Student: An arginine sits in a helix just short of the target's last residue, offering both a positive charge and a long flank to lean on. The target is a PadR N-terminal domain-containing protein from Desulfosarcina, possibly just one domain of it: MNRNSVGPAMSQKIFSMNLEVETVSLYLLCCAVADTGAAITRTTLQDKWNGSRASLERELRRLEEKNILCRDDAEAEGYPVYQMVGEKRWR

The starting binder is a nanobody, numbered sequentially: EVQLVESGGGLVQAGGSLGLSCSASGLTVSEDIMGWYRQAPGKQREFVARILGNGNTHYADTVKGRFTISRDNAKNTVYLQMNSLKPEDTAVYYCSSRVTYDTRYWGQGTLVTVSS

The two are predicted to dock like this:
């Protein structure tokens, strides 16, 4: 059965951003999570991230600073949900 | 220049329904995290609903099952359908766009009053 891949496709630009291997790895994991239709959260990423929680948080910040990921930081909610940003807006 | 303009607020009886609209310019609603927040008098602004670029939606527990966020990409507009309204839903409702981790835009708000 064909799977609907309506989320953002993996962008080749990720390889030209002079990012560390671990940062690129988190980006690819985000792509994989988004492809399943699941929300990109620390919980869904941690389930598949083979590094420490600290390294996950560091790499999330790196992707956010490059505007590759964006989150709605609703403090009342306590658990941010991330969105992958289109490559035209990456810094 | 980014603008978010809410409309559709008003006075409604408890148990009633109301639809809010947020017309956006200067951004593309399908590329950002769009959302609705509300602020009742004397309270902090609280999350109501959000819709991600991929269409996934999330709701505060207090509105789940009664409110529906949606959008029309062709009109660059986000909607909040509010059903089964309660006096506790009385608030100024704000449209929001999260563009980057440190950049968020807000509309000016639209007042919803639910009378008992």
């Amino acid at each position: 059965m064909n799977r609907n891949s309506v989320g953002p496709a993996m962008s080749q630009k990720i390889f030209s951003m002079n990012l560390e291997v671990e940062t690129v790895s988190l980006y690819l994991l985000c792509c994989a999570v988004a492809d399943t239709g699941a929300a990109i959260t620390r919980t869904t990423l941690q389930d598949k991230w083979n590094g420490s929680r600290a390294s996950l948080e560091r790499e999330l910040r790196r992707l956010e600073e490059k505007n590759i990921l964006c989150r709605d930081d609703a403090e009342a909610e306590g658990y941010p949900v991330y969105q992958m940003v289109g490559e035209k807006r990456w810094r | 220049e980014v603008q978010l303009v809410e409309s559709g607020g008003g006075l409604v009886q408890a148990g009633g329904s109301l639809g809010l609209s947020c017309s956006a310019s200067g951004l593309t609603v399908s590329e950002d995290i769009m959302g609705w927040y509300r602020q009742a008098p004397g309270k902090q602004r609280e999350f109501v609903a959000r819709i991600l670029g991929n269409g996934n939606t999330h709701y505060a527990d207090t509105v789940k099952g009664r409110f529906t966020i949606s959008r029309d990409n062709a009109k660059n507009t986000v909607y909040l359908q509010m059903n089964s309204l309660k006096p506790e839903d009385t608030a100024v409702y704000y449209c929001s766009s999260r563009v980057t981790y440190d950049t968020r835009y807000w509309g000016q708000g639209t007042l919803v009053t639910v009378s008992s």

Tutor: That arginine is R89. Every structure and outcome here reflects what a model computes, and none is a laboratory measurement. Each variant is compared with the incumbent, the best design so far.

Student: What does R98→L + R104→V do in the binder's CDR3?

Tutor: The starting design has no dependable placement on the target, so neither arginine has a known partner. Predicted affinity is lower. Two positive charges give way to hydrophobic groups, and the binder remains unplaced.

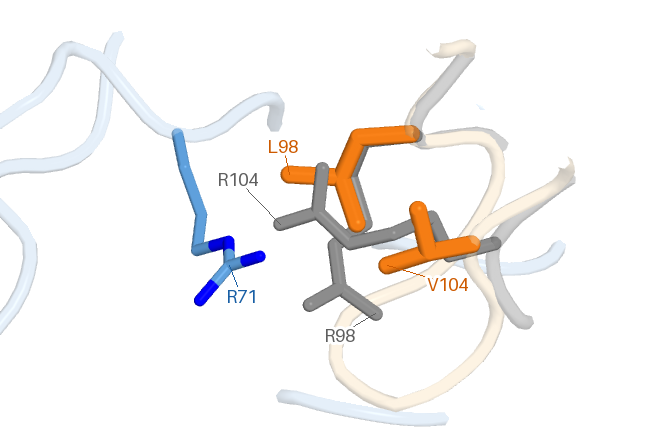
R98→L + R104→V near target R71, with the old binder overlaid on the new pose; old side chains are gray, new ones orange and target residues blue. Dashes in these pictures mark polar contacts in a single prediction; the text goes by what most predictions agree on, which may be fewer bonds.

Student: And Y101→F + D102→I, in the same loop?

Tutor: Neither original residue has reliable contacts. Losing the hydroxyl and the acid together is computed to be unfavorable, with no trustworthy interface to show why.

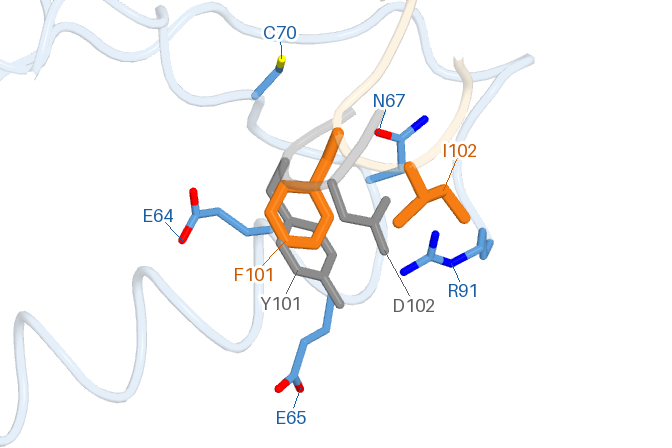
Y101→F + D102→I beside target E64, E65 and R91.

Student: What about D32→E + G53→A + T100→S, one in each CDR?

Tutor: Their partners are also unknown. Predicted binding is essentially unchanged. Each swap adds or removes just one carbon, and the pose stays uncertain.

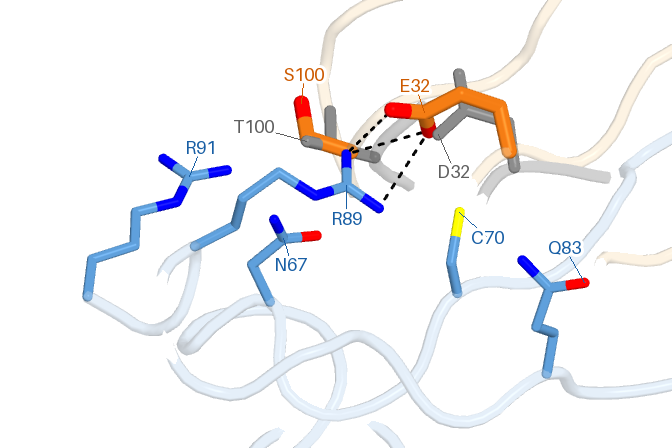
D32→E + T100→S with target N67, Q83 and R89.

Student: How does I33→L + R104→K fare, in CDR1 and CDR3?

Tutor: Neither old side chain can be located on the target. The predicted effect is negative, although both swaps keep the chemical class. No clear pose emerges to separate their roles.

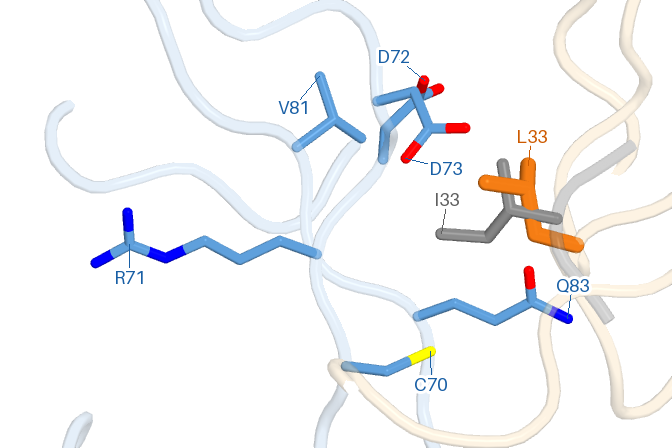
I33→L among target C70, D72 and Q83.

Student: Suppose CDR2 takes R50→W?

Tutor: R50 has no established partner. Trading its flexible, charged chain for a rigid aromatic one is predicted to destabilize the complex, whose geometry remains unresolved.

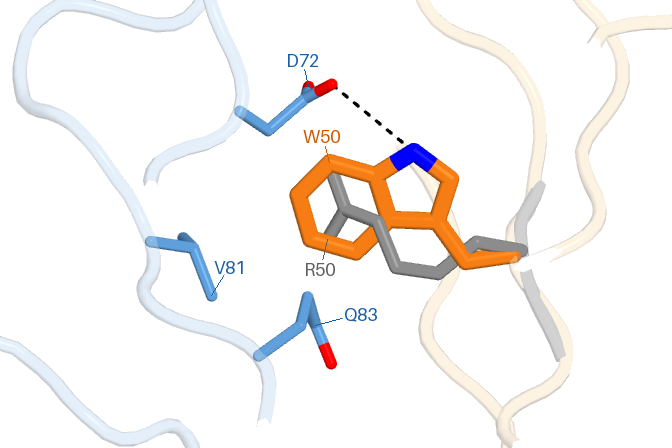
R50→W near target D72, V81 and Q83, with the old binder overlaid.

Student: And I33→V + Y101→M?

Tutor: Again there are no starting contacts to go on. Predicted binding is reduced. Both side chains shrink, but without a credible pose neither can be blamed.

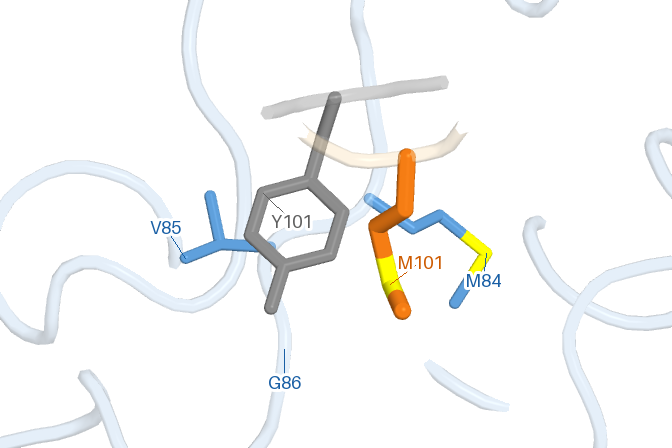
Y101→M near target M84, V85 and G86, with the old binder overlaid.

Student: What of L52→R in CDR2?

Tutor: What the leucine touches is uncertain. Putting a charge in its place is computed to be unfavorable, and the arginine finds no definite partner.

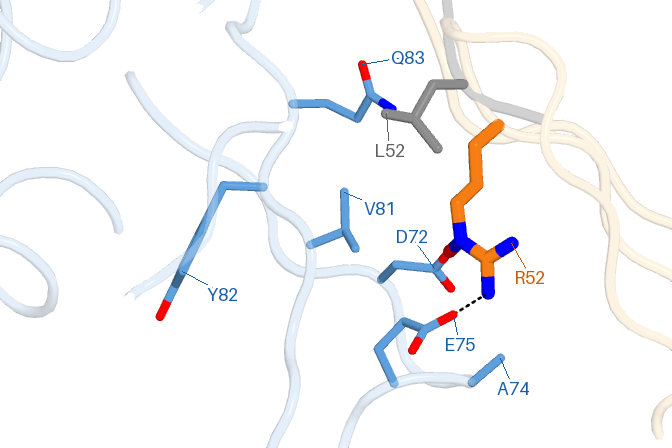
L52→R with target D72, V81 and Q83.

Student: And the combination L52→R + Y101→D?

Tutor: Both positions lack assigned contacts. With two added charges, predicted affinity is lower than the incumbent's, and the binder is still unsettled.

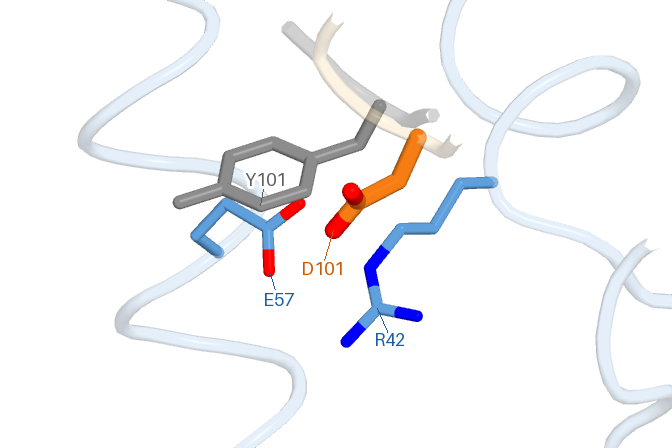
Y101→D near target R42 and E57, with the old binder overlaid.

Student: What does Y101→E do alone?

Tutor: The tyrosine has no firm position on the target. The predicted effect of an acid here is negative, though no reliable contacts explain it.

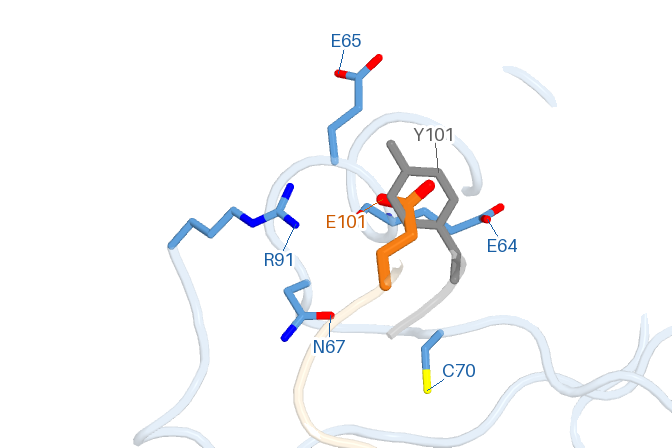
Y101→E beside target E64, E65 and N67.

Student: How about L52→I + R98→S + D102→E?

Tutor: None of the three has a known partner. Together the swaps are predicted to destabilize the complex. Losing the arginine is the biggest chemical change, but the pose stays doubtful and the cause open.

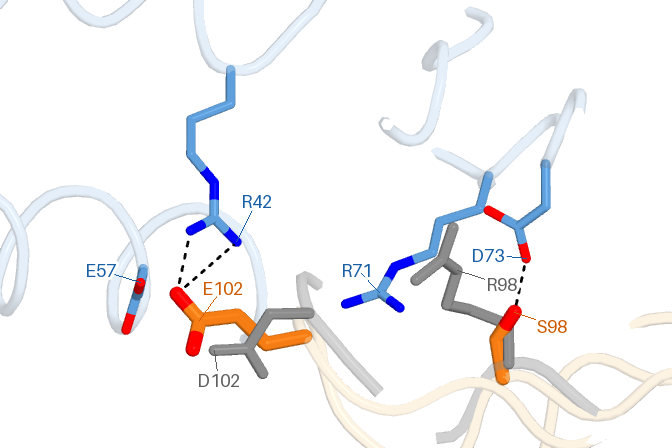
R98→S + D102→E near target R42, E57, R71 and D73, with the old binder overlaid.

Student: And R104→M?

Tutor: R104's contacts are undetermined. Predicted binding is reduced, again without a clear pose. Every variant replacing this arginine has lost ground, even the one with lysine, so its particular head group may matter.

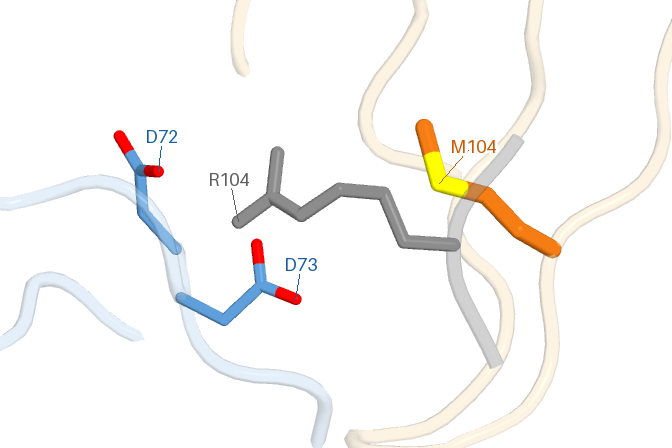
R104→M next to target D72 and D73.

Student: What happens with V99→Y in CDR3?

Tutor: The valine has no dependable contacts either. Predicted affinity is higher, and this variant becomes the incumbent. The binder now has a credible pose, with Y99 lying against target R89 and hydrogen-bonding to it through the backbone. An aromatic ring suits arginine's flank, which may help settle the loop.

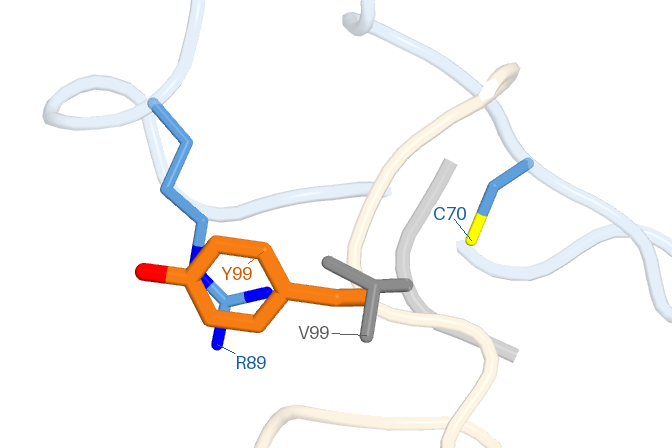
V99→Y with target C70 and R89.

Student: On that design, what does L52→S do?

Tutor: L52 only grazes target V81, Y82 and Q83. Yet the predicted effect is strongly negative, and the pose becomes unreliable. Such light contacts hardly explain it; perhaps leucine's shape supports CDR2 itself.

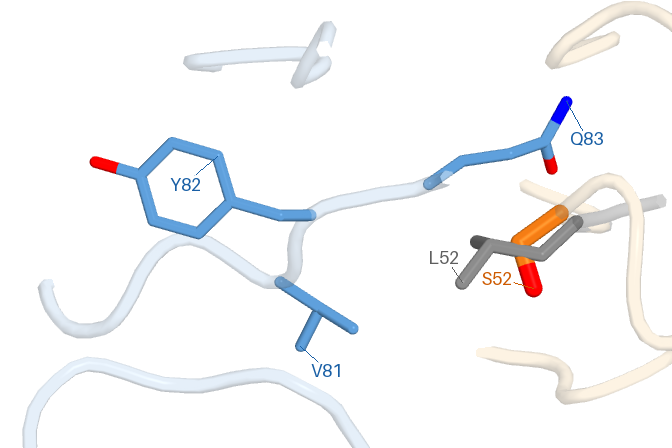
L52→S by target V81, Y82 and Q83, overlaid on the earlier pose.

Student: And D102→W?

Tutor: Binder D102 forms a salt bridge with target R91. The swap is predicted to destabilize the complex severely, leaving no convincing pose. Tryptophan cannot supply that charge pairing, and its bulk may add to the cost.

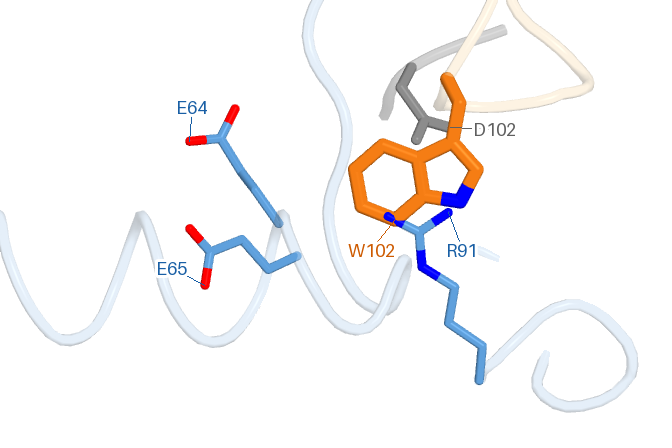
D102→W near target E64, E65 and R91, overlaid on the earlier pose.

Student: What about R98→K + Y101→M?

Tutor: R98 rests on target C70 and hydrogen-bonds to the R71 backbone. Y101 lies against target E64 and E65, its backbone bonding to N67. Predicted binding is improved, and both swaps carry forward. K98 keeps the C70 contact and forms a salt bridge with target D73, while M101 touches target E64, C70, R71 and D73.

The flexible chains may fit this surface better, but neither earns the credit alone. Methionine at 101 also appeared in an earlier losing variant, so context seems to matter.

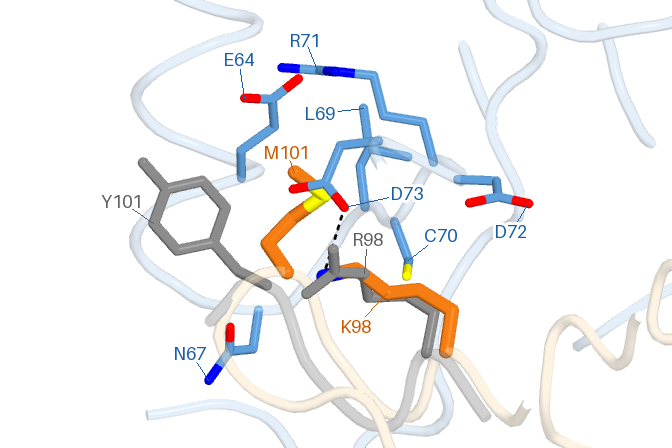
R98→K + Y101→M with target E64, C70, R71 and D73.

Student: And D32→N + Y99→V?

Tutor: Binder D32 makes a salt bridge with target R89, which Y99 also leans on and bonds to. Predicted binding is about the same, so the incumbent stays. N32 hydrogen-bonds to R89, and V99 retains the backbone bond. Binder E31 loses its own salt bridge to R89, while binder I33 gains contact with target D72. The ring thus looks dispensable in this setting, perhaps because hydrogen bonds and shifted packing compensate.

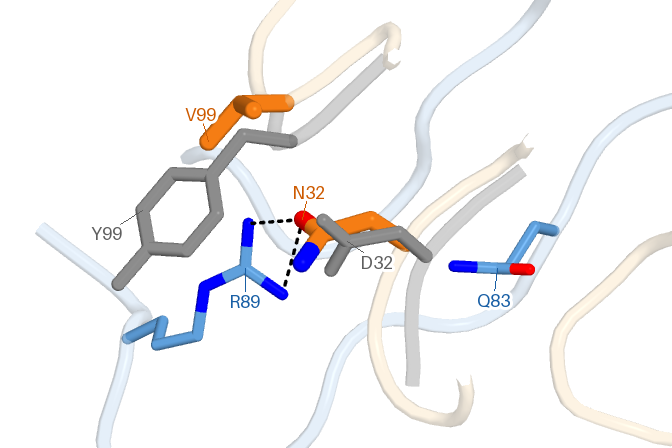
D32→N + Y99→V beside target Q83 and R89.

Student: How does D32→T + N56→I + T100→N fare?

Tutor: D32 pairs with target R89, CDR2's N56 has no steady partner, and T100 sits against target N67 and R89. The trio is computed to be favorable and becomes the incumbent.

T32 and N100 only brush the target, and both binder E31 and position 32 lose their salt bridges to R89. But I56 now packs against target A39, and binder I33, F47 and R50 gain contact with target D72, A76 and V81, respectively. Broader packing may outweigh the lost charge pairs, though no swap is isolated.

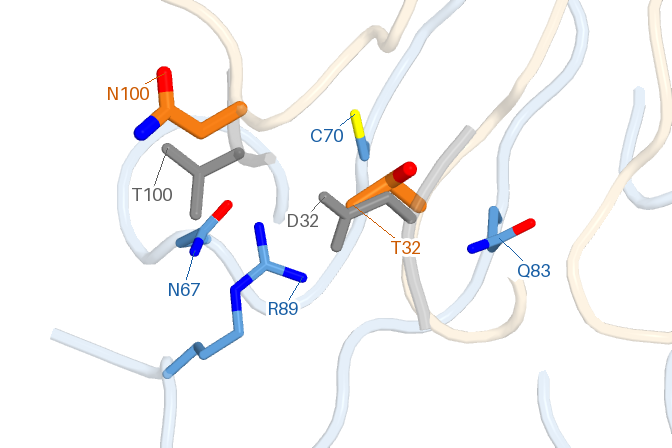
D32→T + T100→N with target N67, C70, Q83 and R89.

Student: What does N100→W do?

Tutor: N100 lightly touches target N67, C70 and R89. Predicted affinity is much lower. W100 does press against N67 and R89, but binder E31 and Y99 lose their backbone bonds to R89, binder I33 leaves C70, and binder D102 ends up near the like-charged target E64. The large ring probably pushes its neighbors out of place.

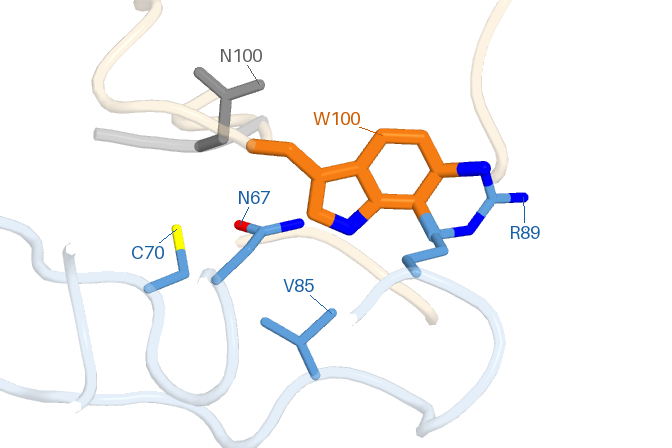
N100→W among target N67, C70, V85 and R89.

Student: Which design is best overall?

Tutor: The one carrying D32→T + N56→I + R98→K + V99→Y + T100→N + Y101→M. Its modelled interface is confident, and its predicted binding is greatly improved over the start: EVQLVESGGGLVQAGGSLGLSCSASGLTVSETIMGWYRQAPGKQREFVARILGNGITHYADTVKGRFTISRDNAKNTVYLQMNSLKPEDTAVYYCSSKYNMDTRYWGQGTLVTVSS

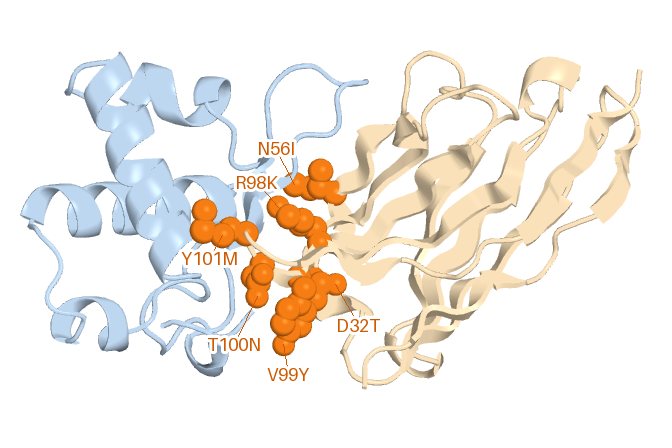
The whole final complex, with the target pale blue, the binder pale orange and side chains that differ from the start as orange spheres.

Student: So what does this target want from a binder?

Tutor: The predictions favor backbone hydrogen bonds to target R89, from binder E31 and Y99, over an insistence on salt bridges there. Target Q83 likewise bonds to the backbone of binder E31 and G53. Charge pairing is favored elsewhere: an acid at binder 102 for target R91, and arginines at binder 50 and 104 for target D72.

Packing fills out the interface. Binder I33 and K98 meet target C70, flexible M101 lies along E64 and E65, framework F47 covers A74 and A76, I56 meets A39, and H58 rests on E77 and V81. The predictions also favor keeping leucine at binder 52 and a small polar residue at 100. They weigh against tryptophan at 50, 100 or 102, an acid at 101, and replacing R104.